# Designing a minibinder against a DUF3598 domain-containing protein

The target is a DUF3598 domain-containing protein, or possibly one domain of it: MSGIREGMPVLARHAGEWEGEYIHVDPDNNLIDRHRSHLQCKLPDDGPYAYYQINTYIWDDGRKEEIHFPATYRDGQIWWDTDRIDGRAWEIDPRTVCLTWTRKDMPGAYLYEMIQLSEDGNDRARTWHWFENDKLFKRTCITERRVK

The starting binder has 94 residues: MMWYKEEYFNKIKEAIFELIEEKGIKDYEVEEKEDALKVRIHIDGNSVVILLEKDEDGLALLEVNSPDNGKDAFKFSTALKKKLAKVLGLPNPI

The predicted pose of the binder on its target:
Amino acid sequence: MSGIREGMPVLARHAGEWEGEYIHVDPDNNLIDRHRSHLQCKLPDDGPYAYYQINTYIWDDGRKEEIHFPATYRDGQIWWDTDRIDGRAWEIDPRTVCLTWTRKDMPGAYLYEMIQLSEDGNDRARTWHWFENDKLFKRTCITERRVK
Amino acid sequence: MMWYKEEYFNKIKEAIFELIEEKGIKDYEVEEKEDALKVRIHIDGNSVVILLEKDEDGLALLEVNSPDNGKDAFKFSTALKKKLAKVLGLPNPI
């Protein structure tokens, strides 16, 4: 069984730390929230998870949040099966990763995300489409730059 | 984990107890100090612990964890974040 670096070389390029901004809009593109972000994307060499992501969100109003996203690797994909989410990610092309999650804490809610890297690997664009009972209720647009 | 401005400490404390009441939770323990609150609630045989604590940086740290079932902790935390957004007049992330 090949490891994550061989099986997901595009995702492996995401390893490091990223800073950016999340902009959340409703289906009519009205702003509903925005915050800054710091992400750590790790490929641990040992332990139960082949991919480990930590998101820190910072709001101008003084709020801050930290969230962990551990994933396992199998069959060319990473998989989340935590107390909060159930999901997977896969590679589309040399710069594009796609993922989907369901939220165990929000019945009927799921998302799709597309993540694209710049050619030099130092910028990424991410978009989320959130659905509840198969109806779009939120989009998230994210621009990030590598800081490590 | 969530951090809020320290000035919101009492409103966060009120929101925790309001949410407990709204959910009809009767079985809980409270440890309260001037700068900290710990509430252990019991949901269907599982324990969820809410910790609220002022820190030295002028912030209030809010954690919701479970030694028994992380799903129950996340459900409570999600509900609490929504309630706090409304109470504090802040953007609601959902």

All structures and binding effects here are predicted by computer, with no experimental measurement behind them.

The site centres on a target strand running from Gly62 to Glu66. The binder's first strand pairs with it through backbone hydrogen bonds from Met1 and Trp3. The binder's second helix meets target Glu65 and the loop residues Asp83, Arg84 and Asp105, while its tail reaches target Asp33, Asp61, Arg63 and Met106. Every mutation is in the binder, and each design is made from the running best and compared with it.

1. What do Lys75Arg and Ser77Met do to the starting design? Prediction: the design comes out ahead. In the second helix, Lys75 only grazes target Asp105, whereas Arg75 packs against it and hydrogen-bonds to the backbone of target Lys104. Binder Thr78 also gains contact with target Met106. Arginine's longer reach and extra hydrogen-bond donors plausibly suit this loop. Position 77 has no lasting target contact either way, but its share cannot be separated. Both mutations carry forward.

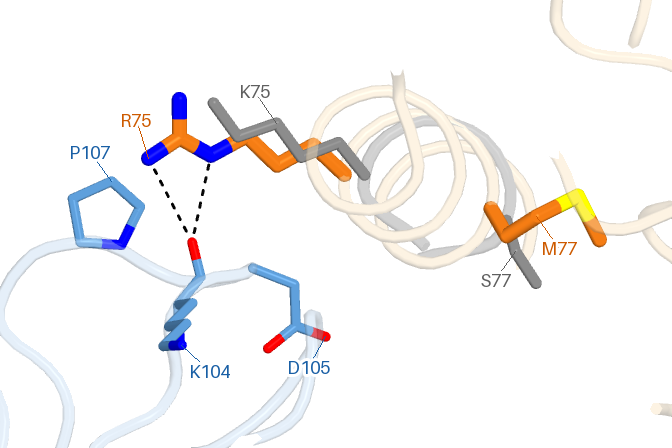
Lys75Arg and Ser77Met near target Lys104, Asp105 and Pro107, with old side chains in gray, new ones in orange and target residues in blue. The close-ups each come from a single predicted structure, whose polar contacts are dashed; the text counts only contacts that most of the models share.

2. How does the binder respond to Lys5His, Thr78His and Pro91Tyr? Prediction: it is far less likely to bind, with no reliable docked arrangement. In the running best, Lys5 lies against target Gly62, Thr78 hydrogen-bonds to target Asp105, and Pro91 rests on target Asp33 while its backbone bonds to target Arg63. Aromatic rings may fit poorly at these spots, though no single mutation can be blamed.

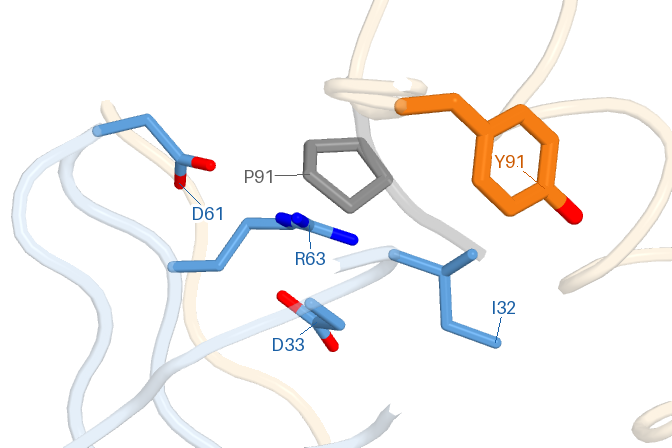
Pro91Tyr, laid onto the earlier pose, with target Ile32, Asp33, Asp61 and Arg63.

3. What if the second helix takes Arg75Tyr and Lys81Phe? Prediction: the design falls far behind, and its placement becomes uncertain. Arg75 lies against target Asp105, and Lys81 forms a salt bridge with target Glu65. Uncharged rings cannot offer these acids the same attraction, which is a likely cause.

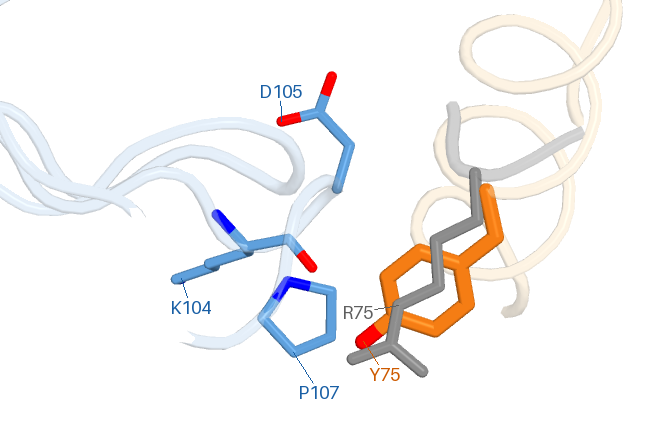
Arg75Tyr, superimposed on the earlier pose, with target Lys104, Asp105 and Pro107.

4. What follows from Met2Asp and Leu90Gln? Prediction: binding is much weaker, and the model settles on no clear complex. Met2 in the first strand packs against target Arg63 and Glu65, and Leu90 in the tail against target Asp61 and Arg63. Charged residues also have hydrocarbon stems, which polar replacements may cover less well. Asp2 could also repel target Glu65.

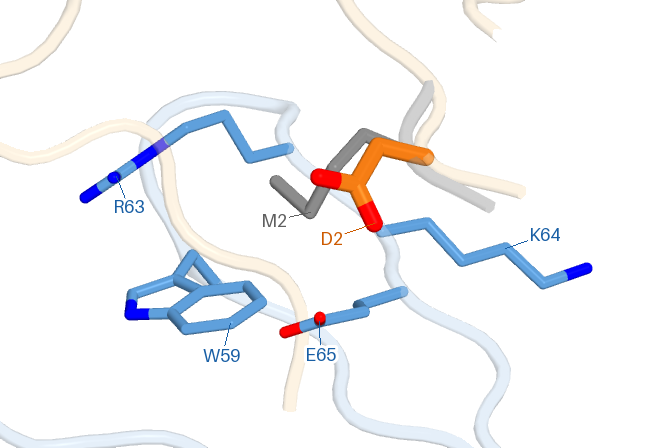
Met2Asp, placed on the earlier pose, with target Trp59, Arg63, Lys64 and Glu65.

5. What is the effect of Ile41Leu, Val64Ser and Asn92Pro? Prediction: the design is far less likely to bind. Binder strand positions 41 and 64 have no persistent target contact, and tail position 92 only brushes target Asp33, before and after. Yet Arg75 loses its hold on target Lys104 and Asp105, and Thr78 leaves target Met106, although Lys5 gains a hydrogen bond to the backbone of target Asp61. The effect seems indirect, perhaps through altered packing within the binder or a stiffer tail.

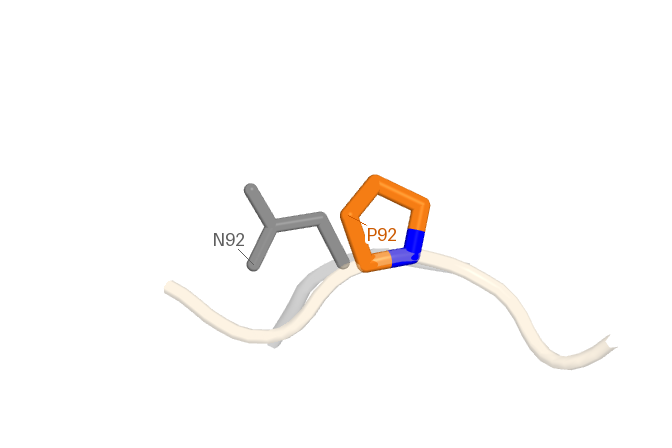
Asn92Pro, with no target residue close enough to be drawn.

6. Where do Ile25Val and Ile94His leave the design? Prediction: it binds more tightly. At the tip of the tail, Ile94 simply leans on target Met106. His94 instead packs against target His24 and Lys138, hydrogen-bonds to target Asp33 and Lys138, and bonds through its backbone to target Arg84 and Arg103. Histidine can both donate and accept hydrogen bonds, which probably suits this patch of mixed charge. Loop position 25 stays off the interface, making His94 the likelier contributor. Both mutations are kept.

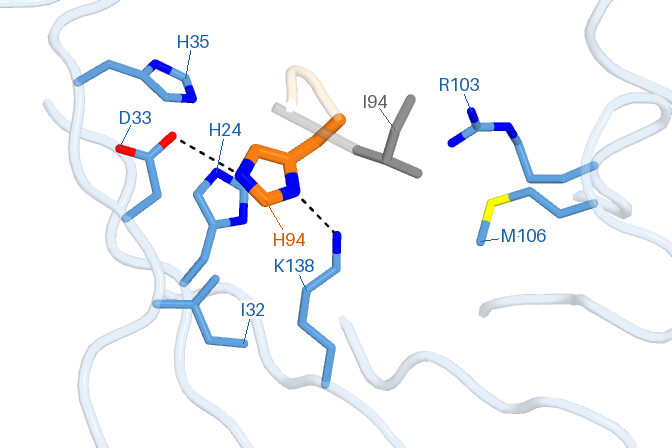
Ile94His with target His24, Ile32, Asp33, His35, Arg103, Met106 and Lys138.

7. What happens with Asn65Phe, Asn69Lys and Phe74Ala? Prediction: the design comes out ahead. In the second helix, Phe74 touches target Asp83, Arg84 and Asp105, and Ala74 still packs against Asp83 and Arg84. Loop residue Lys69 newly brings a positive charge just within reach of target Asp83, while strand position 65 remains out of steady contact. Binder Met2 and Pro93 now both meet target Trp59. The smaller side chain at 74 may let the binder settle differently, but no mutation is tested alone. All three join the running best.

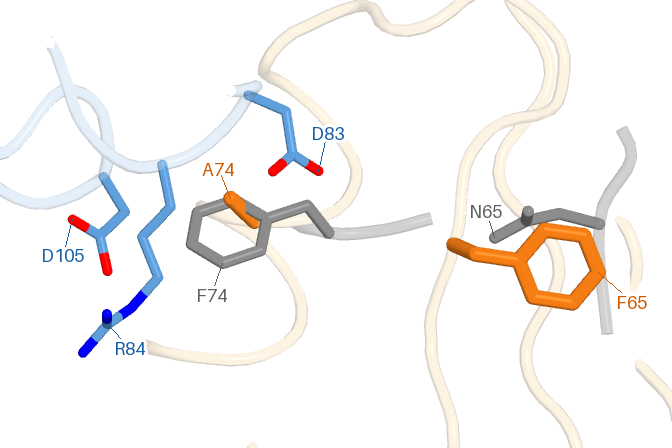
Phe74Ala and Asn65Phe with target Asp83, Arg84 and Asp105.

8. How do Met2Gly and Ala74Asn fare? Prediction: the design drops far behind, without a dependable binding position. Glycine has no side chain to replace the packing of Met2 against target Trp59, Arg63 and Glu65, and its flexibility may loosen the strand. Asparagine puts a polar group, and a poorer helix former, where Ala74 meets target Asp83 and Arg84. Either could matter.

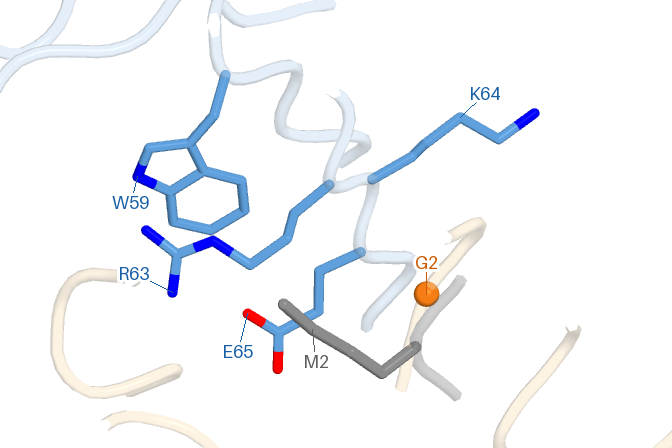
Met2Gly, overlaid on the earlier pose, with target Trp59, Arg63, Lys64 and Glu65.

9. What comes of Met1Glu, Trp3Tyr and Pro91Val? Prediction: binding is far less likely, and no convincing complex forms. Met1 and Trp3 pair with the backbones of target Glu66 and Lys64, and both side chains pack against Glu66. Glu1 may repel that acid, and tyrosine offers a smaller ring. Valine also lacks the rigidity that may hold Pro91 against target Asp33 and Arg63.

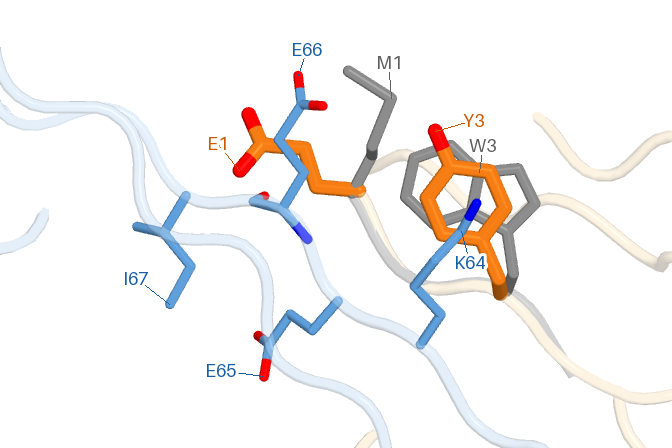
Trp3Tyr and Met1Glu, laid onto the earlier pose, with target Lys64, Glu65, Glu66 and Ile67.

10. How do Lys71Gln and Ala85Phe in the second helix compare with the running best? Prediction: the design binds much more weakly. Lys71 skims target Asp83 and Lys104, whereas Gln71 packs against Lys104. Position 85 only grazes target Arg63 with either residue. The losses lie elsewhere: Met2 leaves target Trp59, Leu90 leaves target Asp61, and Pro91 loses its backbone bond to target Arg63. The bulk of Phe85 may displace the nearby tail.

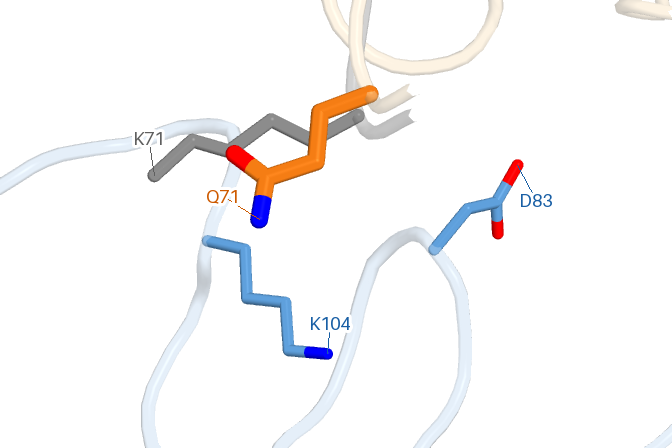
Lys71Gln with target Asp83 and Lys104.

11. What about Met2Lys with Ala74His? Prediction: the design lands far behind, and the model cannot place it with confidence. Lysine is long like methionine, but brings a positive charge to where Met2 packs against target Trp59 and Arg63. Histidine is polar, unlike the alanine facing target Asp83 and Arg84. Size alone is a doubtful explanation at 74, since earlier designs dock with phenylalanine there.

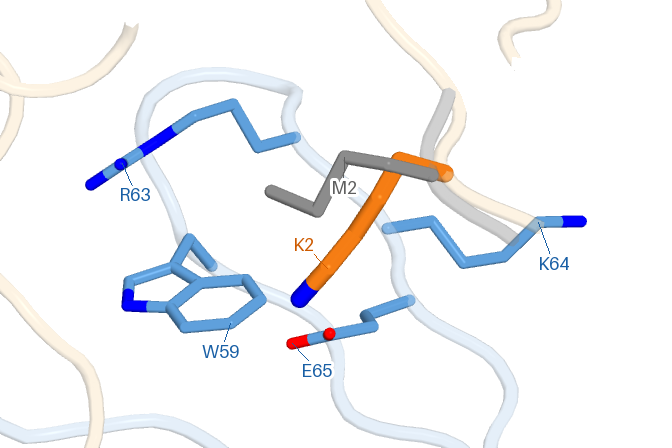
Met2Lys, set on the earlier pose, with target Trp59, Arg63, Lys64 and Glu65.

12. What results from Lys69Ile, Ala74Arg and Pro91Arg? Prediction: the design is much less likely to bind, and its docking is unresolved. Ile69 removes a positive charge near target Asp83. Arginines replace Ala74, which packs against target Asp83 and Arg84, and Pro91, which contacts target Asp33 and Arg63. Each of these sites offers an acid but also an arginine, so repulsion or crowding may outweigh any attraction.

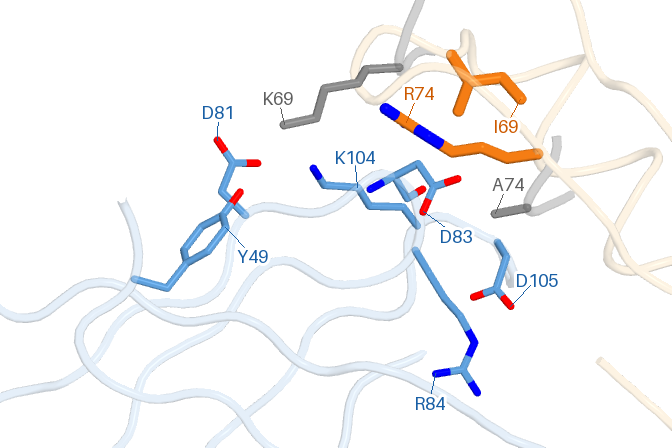
Ala74Arg and Lys69Ile, superimposed on the earlier pose, with target Tyr49, Asp81, Asp83, Arg84, Lys104 and Asp105.

13. What do Trp3Ser and Asn92Glu change? Prediction: the design binds more weakly. Ser3 keeps the backbone bond to target Lys64 but loses tryptophan's packing across target Lys64, Glu65 and Glu66, and Met2 slips off target Trp59. Like Asn92, Glu92 only brushes target Asp33, adding a faint touch on target Arg63. The strand pairing survives, so the lost side-chain cover is a plausible cost.

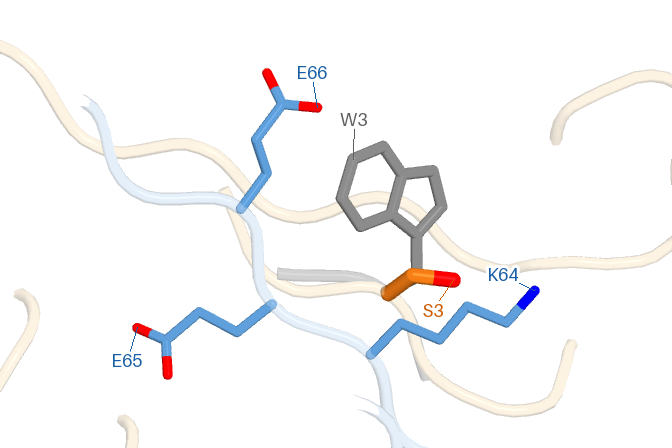
Trp3Ser with target Lys64, Glu65 and Glu66.

14. How does the tail respond to Pro91Tyr and His94Ala? Prediction: the design comes out far behind, with no trustworthy bound structure. In the running best, His94 packs against target His24, Trp130 and Lys138 and hydrogen-bonds to target Asp33 and Lys138. A methyl group cannot reproduce this network. Tyrosine again replaces the proline beside target Asp33 and Arg63, so the tail may lose both its shape and its anchor.

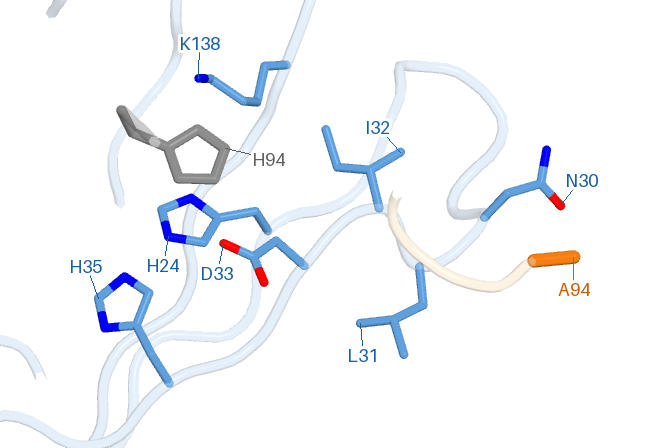
His94Ala, overlaid on the earlier pose, with target His24, Asn30, Leu31, Ile32, Asp33, His35 and Lys138.

15. What do Lys71Trp and Arg75His do in the second helix? Prediction: binding is much weaker. Trp71 grazes target Asp83 but loses lysine's light touch on target Lys104. His75 keeps arginine's contacts with target Lys104 and Asp105 and adds target Pro107, while binder Asp57 gains a salt bridge with target Lys64. However, Ala74 leaves target Asp83, and Met2 and Pro93 leave target Trp59. Losing positive charge near the acidic loops may contribute, but the contacts do not fully explain so large a drop.

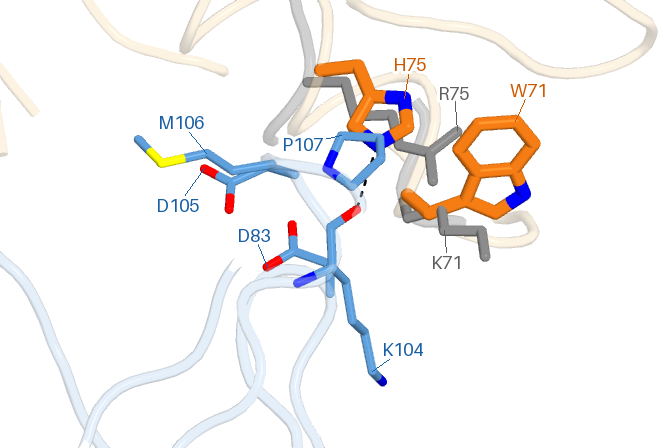
Arg75His and Lys71Trp with target Asp83, Lys104, Asp105, Met106 and Pro107.

16. What is the outcome of Met1Gln and Leu59Val? Prediction: the design comes out behind. Gln1 keeps the backbone bond to target Glu66 but loses methionine's packing against it. Binder strand residue Leu59 just reaches target Gly62, which the shorter valine no longer does. Arg75 gains contact with target Pro107, but Met2 and Pro93 lose target Trp59. Thinner packing around the paired strands may account for the decline.

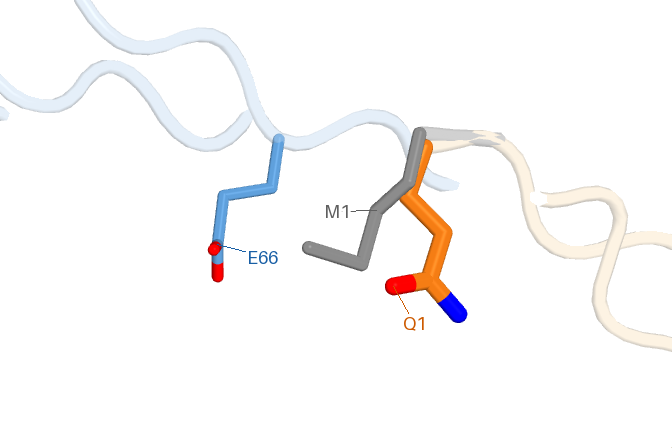
Met1Gln with target Glu66.

The best design overall is design 7, which carries Ile25Val, Asn65Phe, Asn69Lys, Phe74Ala, Lys75Arg, Ser77Met and Ile94His. It comes out far ahead of the start in the prediction, with a confidently modelled interface.

Its sequence is: MMWYKEEYFNKIKEAIFELIEEKGVKDYEVEEKEDALKVRIHIDGNSVVILLEKDEDGLALLEVFSPDKGKDAARFMTALKKKLAKVLGLPNPH

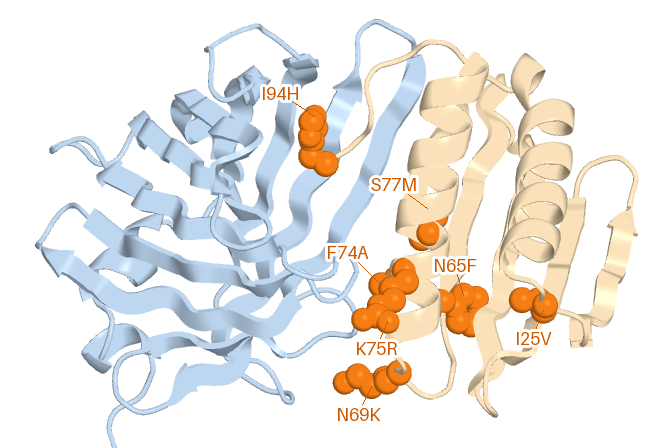
The final complex, with the target in pale blue, the binder in pale orange and side chains that differ from the start as orange spheres.

What does this target want from a binder? The predictions favor three contact regions, though the preferences are inferred from mutations made in combination. The first is a strand paired with target Lys64 and Glu66, with large hydrophobic side chains at Met1, Met2 and Trp3 covering that strand and target Trp59. The second is a helix with nonpolar Ala74 against target Asp83 and Arg84, Arg75 and Thr78 hydrogen-bonding to the target's Lys104–Asp105 loop, and positively charged Lys81 opposite target Glu65. The third is a tail in which hydrophobic Leu90 and rigid Pro91 meet target Arg63, Pro93 rests on target Trp59, and His94 supplies a hydrogen-bonding ring for target Asp33 and Lys138.

The predictions disfavor designs that shrink the side chains at binder positions 1 to 3 or make them polar, put polar residues at 74, remove positive charge from the second helix, or replace Pro91. Positions with little or no target contact also call for care, since mutating them can disturb the modelled interface from a distance.